# Swapping residues in a nanobody against an Aerococcus single-stranded DNA-binding protein

The target, single-stranded DNA-binding protein from Aerococcus (possibly one domain of it): MNQVQLIGRIVRDVTLQTVGQDQKKIVRNAIAVNNYRHHDKNANFIPIIAWNQRAQLMADYLQKGDEVGIVGHLHSYHYENQQGQTVHALEVVISELTFLRKKQNQSLTFDDLVGNPDEKIAQ

The starting nanobody, numbered sequentially along its chain: QVQLQESGGGLVQAGGSLRLSCAASGRNVKILAMGWYRQAPGKERELVATISDKGITDYADSVRGRFTIARDNAKNTVYLQMNSLNPEDTAVYYCNADALDRRSGRVAEYWGQGTQVTVSS

Predicted complex (target, then binder):
Amino acid sequence: MNQVQLIGRIVRDVTLQTVGQDQKKIVRNAIAVNNYRHHDKNANFIPIIAWNQRAQLMADYLQKGDEVGIVGHLHSYHYENQQGQTVHALEVVISELTFLRKKQNQSLTFDDLVGNPDEKIAQ
Amino acid sequence: QVQLQESGGGLVQAGGSLRLSCAASGRNVKILAMGWYRQAPGKERELVATISDKGITDYADSVRGRFTIARDNAKNTVYLQMNSLNPEDTAVYYCNADALDRRSGRVAEYWGQGTQVTVSS
Repeated sequence: MNQVQLIGRIVRDVTLQTVGQDQKKIVRNAIAVNNYRHHDKNANFIPIIAWNQRAQLMADYLQKGDEVGIVGHLHSYHYENQQGQTVHALEVVISELTFLRKKQNQSLTFDDLVGNPDEKIAQ
Repeated sequence: QVQLQESGGGLVQAGGSLRLSCAASGRNVKILAMGWYRQAPGKERELVATISDKGITDYADSVRGRFTIARDNAKNTVYLQMNSLNPEDTAVYYCNADALDRRSGRVAEYWGQGTQVTVSS
């Protein structure tokens, strides 16, 4: 079993990119998860990746500072840095999103995403 | 719970056109993205086209320029206009939607049962 569940805030501006010949969509970002033990005041910054429809969903509805719930799995990868050293890294591949809270000074809010009650009366 | 109902499939000669429709319905949801996937016999299901509730579209390379996706947000209905069809387009076409549960904020993916499109030479 390989599953991760996190609640936190989007760290960077959400950027949608297209990669490869099959035009896969990707979003790479991080989620800031508060440290519940007060002896460490820094947030934990967890790298996240979303593909295709999940990536598009993030780009359309989320921005820096938004609170989100995620379910995903750990994916390990490696690369060589400029000094020729192998660097090992982990990221969370997103499978599920839960929209929680928007950044306080945004024009879009959680209420905007859940819709206006009057929309249920149309048609 | 979200229900997706597809229509508009059938048999058509090469070079012809078909229009698929899919209506999404459900209580306490907002339909976000909608789209079409297809699966030919012996192949994996593949993306055909998607459209966000803000009208942003995306197409597979194999259909770009021949297919057009559109939606009616008031009816939560997505359409796929398929022109210049060829036998390689023969597949079961599945409607797909992301829906936001207005009570919890959870986003879930839903699929239709599929509609057959057959293109004869």

All structures and outcomes here come from computer prediction, with nothing measured in a lab.

## Round 1: L32I

Swapping L32 in the binder's CDR1 for isoleucine gives a poorer predicted binder than the starting design. The leucine rests against the target's Y61, whereas the variant cannot be placed on the target with confidence.

The two side chains are equally large and similarly hydrophobic, but isoleucine branches closer to the backbone. That suggests shape matters beside this tyrosine. The starting design remains the running best.

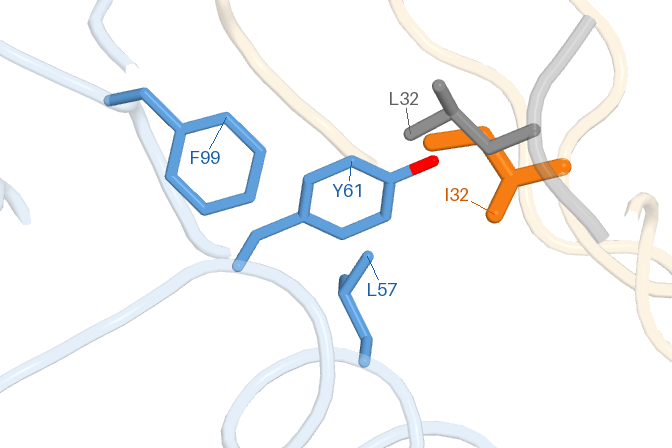
L32I near target residues L57, Y61 and F99, with the old side chain in gray, the new one in orange and the target's residues in blue. Here and below, any dashes link polar atoms that lie close in one sampled model; the text follows the consensus of the predictions, so the two can differ.

## Round 2: T50Y

With T50Y in CDR2, predicted binding is about the same. The threonine only grazes the target's K25. The much longer tyrosine lies against the target's Q56 and forms a hydrogen bond with its D60.

However, the binder shifts, and its L100 loses contact with the target's V114. The gains and the loss may cancel, which is a reason to inspect the whole interface after any swap. The tyrosine is not kept.

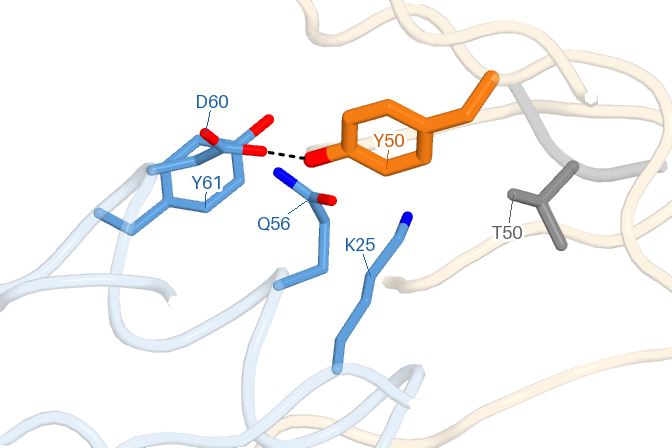
T50Y with target residues K25, Q56, D60 and Y61.

## Round 3: A33G + T50L + D58N

Combining A33G in CDR1 with T50L and D58N in CDR2 makes predicted binding far stronger. Binder position 33 hardly meets the target's Q53 as either alanine or glycine. L50 settles against the target's N52 and Q53, polar residues whose carbon atoms can still support a leucine. At position 58, aspartate's salt bridge to the target's K25 disappears, but asparagine stays against that lysine and hydrogen-bonds to the backbone of the target's Q23. Its amide can donate a hydrogen bond, which a charged aspartate cannot.

The binder also moves. Its K54 now leans on the target's Y61 and its A60 on the target's D22, while its D53 comes close to the like-charged target D60. Binder L32 loses its packing on target Y61, binder L100 leaves target V114, and binder D98 gives up a hydrogen bond to target Q53.

The new seating may suit the surface better overall, though no single swap can take the credit. All three go into the running best.

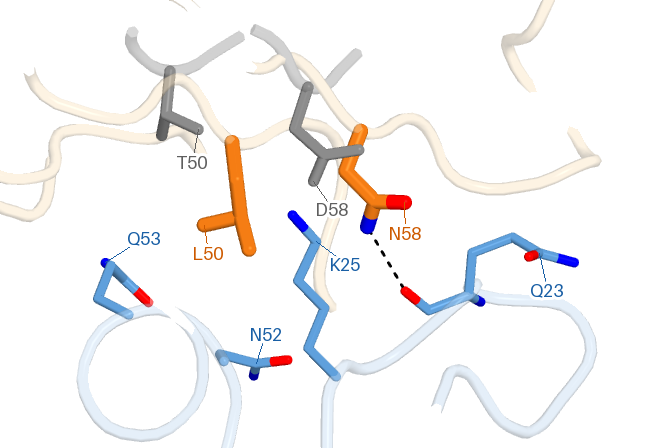
D58N and T50L beside target residues Q23, K25, N52 and Q53.

## Round 4: N58D + L100P

Returning to aspartate with N58D in CDR2, together with L100P in CDR3, yields a far poorer predicted binder. In the running best, N58 touches the target's K25 and bonds to its Q23 backbone, and L100 lies on the target's L113. The variant has no dependable docked position.

Proline shortens the hydrophobic side chain and restricts the loop's backbone, while aspartate removes a hydrogen-bond donor. The starting design did dock with D58, so proline is a plausible suspect, but the two effects are not separated. Both swaps are dropped.

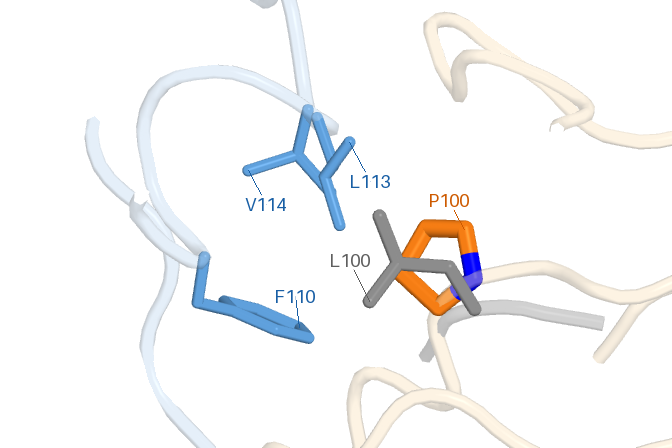
L100P near target residues F110, L113 and V114.

## Round 5: G105L

G105L in CDR3 produces a better predicted binder. The glycine makes a backbone-to-backbone hydrogen bond with F99, in a strand of the target. Leucine preserves that bond and adds a side chain that nestles against the target's L108, T109, F110 and L113.

The gain probably comes from covering this largely hydrophobic patch without disturbing the backbone pairing. A glycine facing such a surface leaves room that a nonpolar side chain can use. L105 joins the running best.

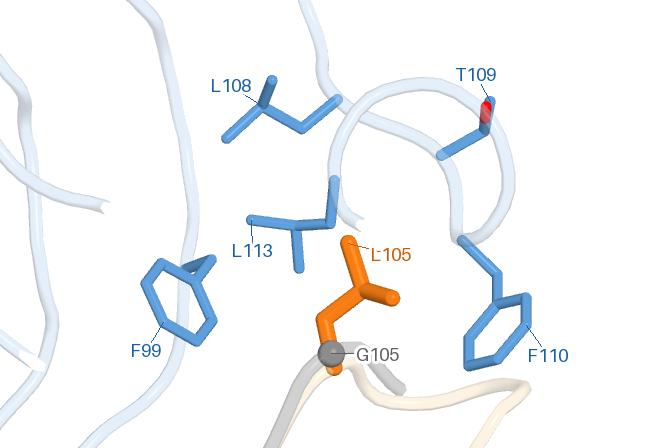
G105L among target residues F99, L108, T109, F110 and L113.

## Round 6: D53N + L100W + R106W

Predicted binding is far weaker when D53N in CDR2 accompanies L100W and R106W in CDR3. Beforehand, binder D53 hydrogen-bonds to the target's Y61 while sitting near its D60. Binder L100 fits against the target's F99, F110 and L113, and binder R106 just brushes the target's E96, L97 and T98. Afterwards, no reliable complex emerges.

Asparagine could in principle ease the repulsion from the target's D60, but any such benefit is hidden here. The bulky tryptophans may crowd the loop against the target, and one also removes a positive charge near its E96. The running best is unchanged.

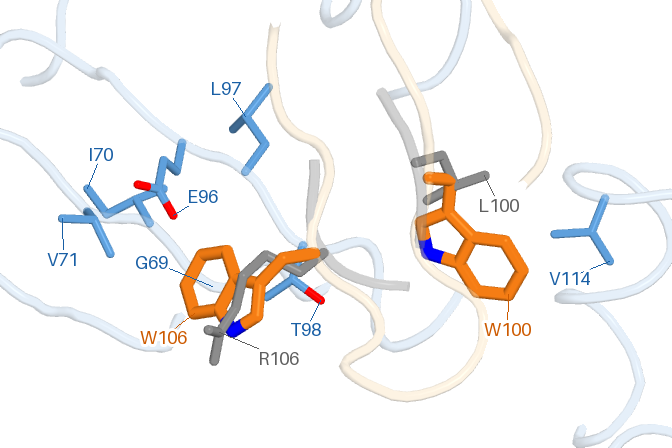
R106W and L100W with target residues including V71, E96, L97, T98 and V114.

## Round 7: A108R

A108R in CDR3 leaves predicted binding essentially level. The alanine already touches the target's E96, and arginine keeps that contact while adding a salt bridge. Elsewhere, binder E109 comes to rest on the target's R54, and binder L100 slips off the target's F110.

The charges are complementary, but a surface salt bridge often returns little because both partners give up contact with water. The lost hydrophobic packing may also offset it. The running best retains alanine.

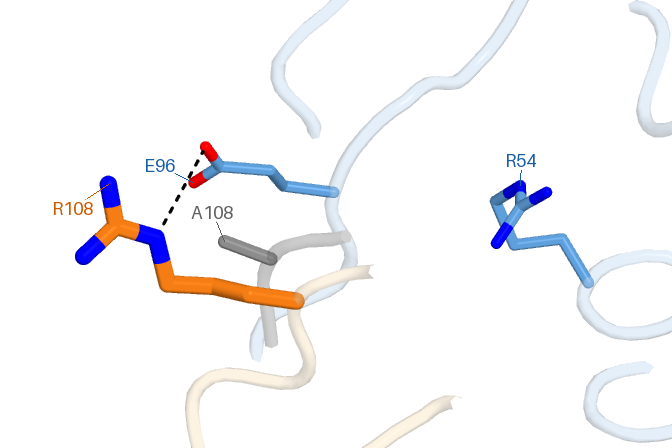
A108R next to target residues R54 and E96.

## Round 8: S52N + N58E

The CDR2 pair S52N + N58E makes a far poorer predicted binder. S52 has only glancing contact with the target's Q56 and D60, while N58 holds the target's Q23 backbone and K25. With both replaced, the binder's placement becomes uncertain.

Glutamate might seem a natural partner for the target's lysine, but it is longer than asparagine and cannot donate the same hydrogen bond. The larger side chain at position 52 could also be responsible. Neither swap is carried forward.

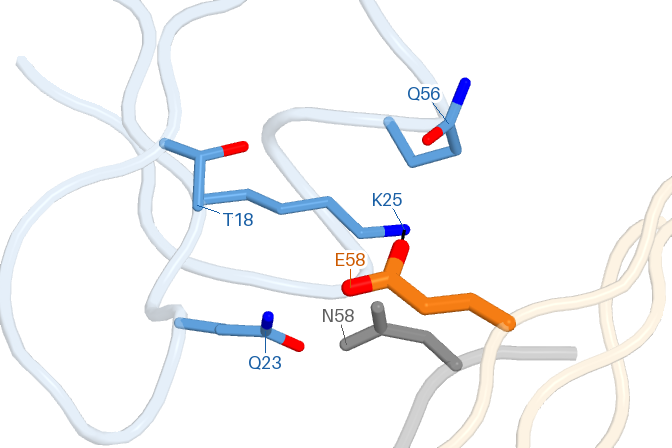
N58E near target residues T18, Q23, K25 and Q56.

## Round 9: G35F + Y59K + V107I

G35F in CDR1, Y59K in CDR2 and V107I in CDR3 together leave predicted binding far weaker. G35 only skims the target's Q53, and Y59 does the same with the target's D22 and Q23. V107 is more involved, sitting on the target's L57 and F99 and pairing its backbone with the target's L97. The variant finds no trustworthy arrangement on the target.

A phenyl ring in place of glycine needs considerable room and could disturb the nanobody itself. Even isoleucine's extra carbon might overfill a snug site. The cause cannot be pinned on one swap, and all three are discarded.

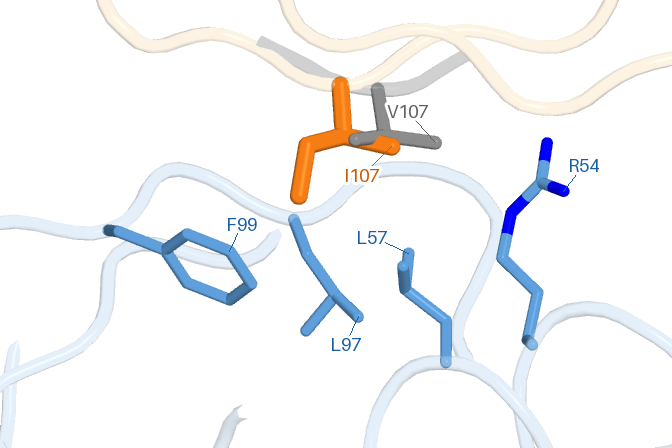
V107I with target residues R54, L57, L97 and F99.

## Round 10: G55R + N58F

With G55R + N58F in CDR2, the design is a far poorer predicted binder. G55 has no lasting contact with the target, whereas N58 engages the target's K25 and Q23 backbone. No convincing docking is found for the variant.

Phenylalanine cannot supply asparagine's side-chain hydrogen bond. Glycine, meanwhile, can permit a tight turn that other residues make poorly, so replacing it may matter even without a direct contact. The running best keeps G55 and N58.

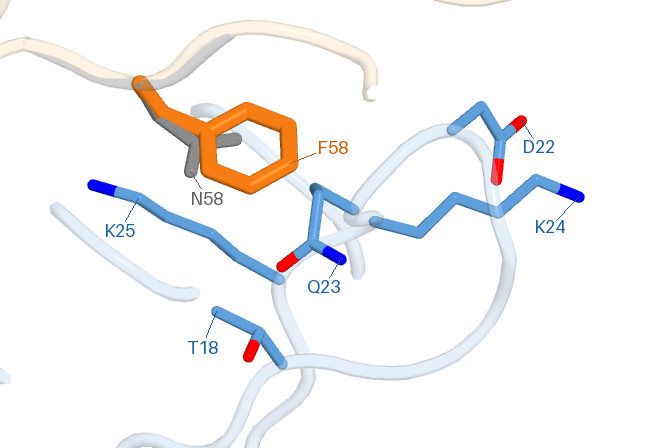
N58F, with the variant laid onto the earlier design's pose, near target residues T18, D22, Q23, K24 and K25.

## Round 11: L50S + N96D + E109D

Predicted binding becomes far weaker with L50S in CDR2 plus N96D and E109D in CDR3. In the running best, L50 fills the space beside the target's K25, N52 and Q53, N96 hydrogen-bonds to that same Q53, and E109 lightly touches the target's R54 and S95. The altered binder cannot be positioned reliably.

Serine offers much less packing surface than leucine, and aspartate puts a charge where a neutral amide had been. Both changes affect the surroundings of the target's Q53, which may explain the decline, although E109D cannot be excluded. None is kept.

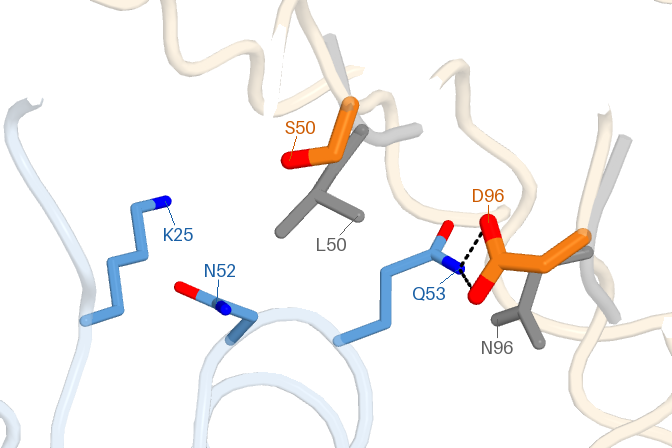
L50S and N96D beside target residues K25, N52 and Q53.

## Round 12: L32F + A108R

Pairing L32F in CDR1 with A108R in CDR3 gives stronger predicted binding. In the running best, L32 makes only marginal contact with the target's L57 and Y61. Phenylalanine sits firmly on both and also reaches the target's F99. R108 again adds a salt bridge to the target's E96, and binder I56 gains contact with the target's Q56.

A108R alone made little difference on the same background in round 7, so the gain probably comes from F32, alone or in concert with the arginine. A broad, flat ring appears to cover this hydrophobic patch better than leucine does, whereas the isoleucine of round 1 offered no extra reach. Both swaps enter the running best.

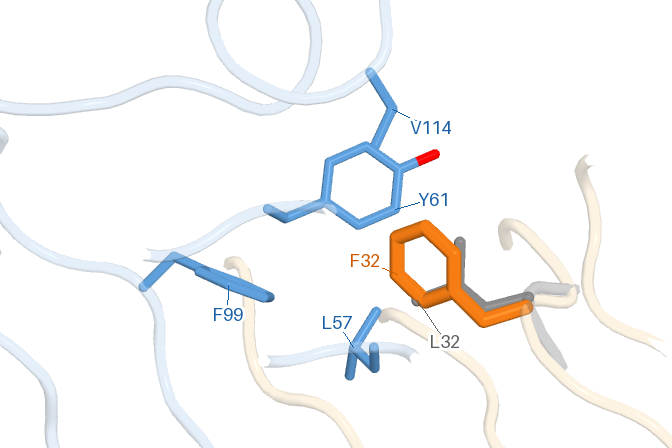
L32F with target residues L57, Y61, F99 and V114.

## Round 13: Y59F

Y59F in CDR2 is neither a better nor a poorer predicted binder to any clear degree. Tyrosine is at the fringe of the target's D22 and Q23, and phenylalanine remains at the fringe of that Q23. The missing hydroxyl apparently contributes little to the interface. Y59 stays in the running best.

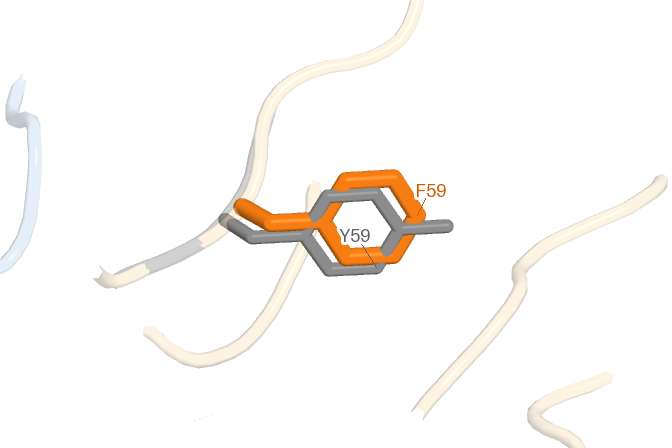
Y59F, with no target residue close enough to be drawn.

## Round 14: Y59F + R103P

When Y59F in CDR2 is joined by R103P in CDR3, predicted binding is weaker. Binder position 59 still only grazes the target's D22 and Q23, and position 103 makes no consistent contact as either arginine or proline. Nearby, binder L100 loses its hold on the target's F99, while binder L105 gains contact with the target's L113.

Since Y59F alone was neutral, proline is the likelier cause. It may reshape the loop that presents these leucines, showing how a residue can matter without touching the target. The pair is dropped.

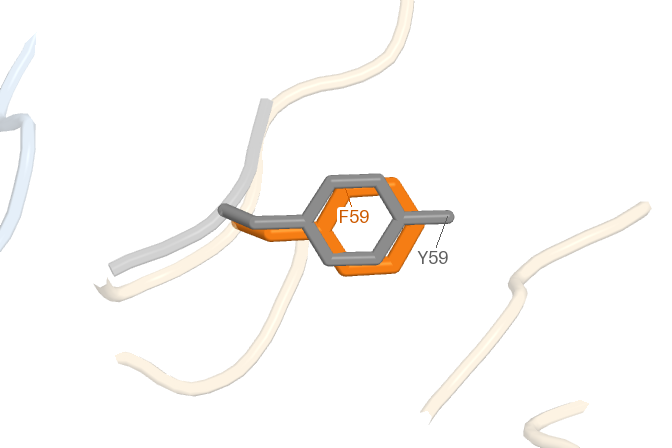
The Y59F swap, without any target residue near enough to appear.

## Round 15: L50K + R106G + E109K

L50K in CDR2, with R106G and E109K in CDR3, results in a far poorer predicted binder. The modelled nanobody adopts a different pose altogether. Position 50 leaves the target's K25, N52 and Q53, and its lysine instead bonds to the target's D111 backbone and lies on its V114. R106's salt bridge to the target's E96 is gone, with glycine only brushing the target's Q106. Position 109, formerly at the edge of the target's R54 and S95, now forms a salt bridge with the target's D111.

Lysine at position 50 may be unwelcome beside the target's K25, and glycine may loosen CDR3, but neither effect is isolated. The new contacts do not appear to compensate for the abandoned interface, and the swaps are not kept.

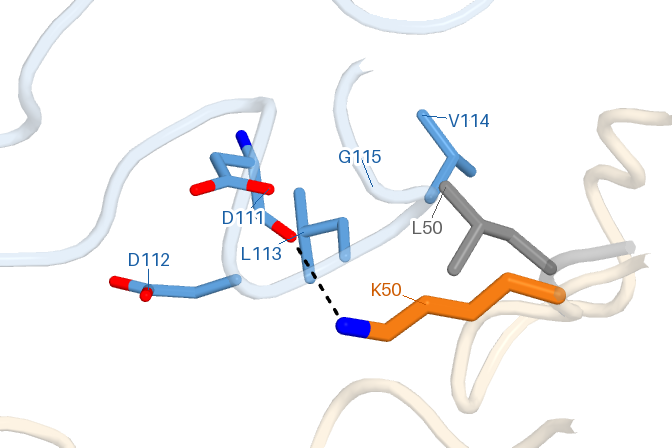
L50K, with the old binder laid onto the new pose, near target residues D111, D112, L113, V114 and G115.

## Round 16: D98E

Lengthening the acidic side chain in CDR3 with D98E makes no appreciable difference to predicted binding. Aspartate touches the target's Q53, hydrogen-bonds to the backbone of its R54 and forms a salt bridge with that arginine. Glutamate keeps the salt bridge and lies against the arginine, but gives up the other interactions.

This suggests that either length can serve as long as the charge pairing survives. The running best keeps D98.

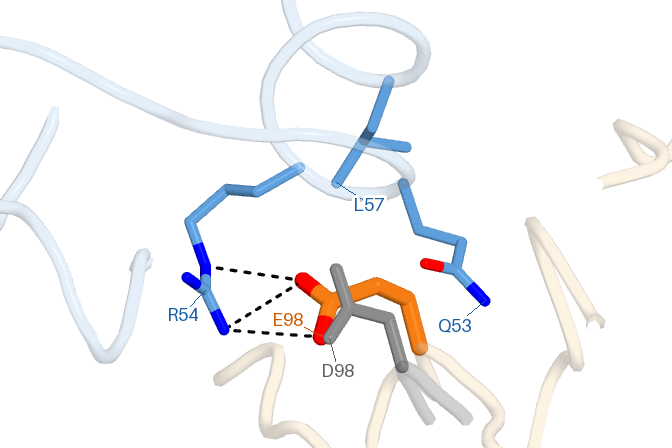
D98E beside target residues Q53, R54 and L57.

## The final design

The best design overall comes from round 12 and carries L32F + A33G + T50L + D58N + G105L + A108R. It is a far better predicted binder than the starting nanobody, and its interface is modelled with confidence.

Its sequence is: QVQLQESGGGLVQAGGSLRLSCAASGRNVKIFGMGWYRQAPGKERELVALISDKGITNYADSVRGRFTIARDNAKNTVYLQMNSLNPEDTAVYYCNADALDRRSLRVREYWGQGTQVTVSS

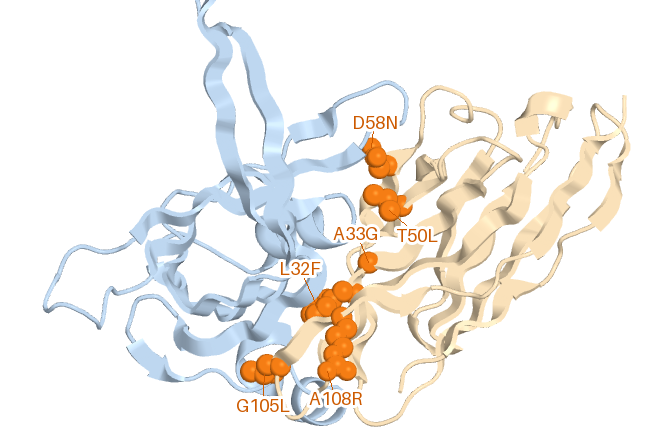
The whole final complex, with the target in pale blue, the binder in pale orange and the side chains that differ from the start as orange spheres.

## What this target wants from a binder

The predictions favor well-fitted hydrophobic cover of the target's L57, Y61, F99 and F110. An aromatic F32 spans the first three, with binder L100 and V107 also resting on the target's F99. Leucine at binder position 105 reaches the target's F110 and is the one swap that improves predicted binding by itself. The backbones of binder residues 105 and 107 pair with the target's F99 and L97, so the shape of CDR3 is worth preserving.

On the polar side, the favored designs place L50 against the target's K25, N52 and Q53, and the neutral amide of N58 at its Q23 backbone. These arrived together with G33, so their individual worth is unknown. Binder Y37 and N96 hydrogen-bond to the target's Q53, and binder D61 holds its Q21 and Q23. An acidic residue of either length at binder position 98 suits the target's R54. Binder R106 and R108 pair with the target's E96, although adding R108 alone brings no clear gain.

The predictions argue against isoleucine at binder position 32 and, less directly, against proline in CDR3. Combinations that replace L50 or N58, put tryptophans into CDR3, or give bulky side chains to G35 or G55 all fare far worse, though the blame within each remains uncertain. Extra polar contacts alone offer little here, and the clearest predicted gains come from filling open hydrophobic surface while keeping the existing backbone bonds.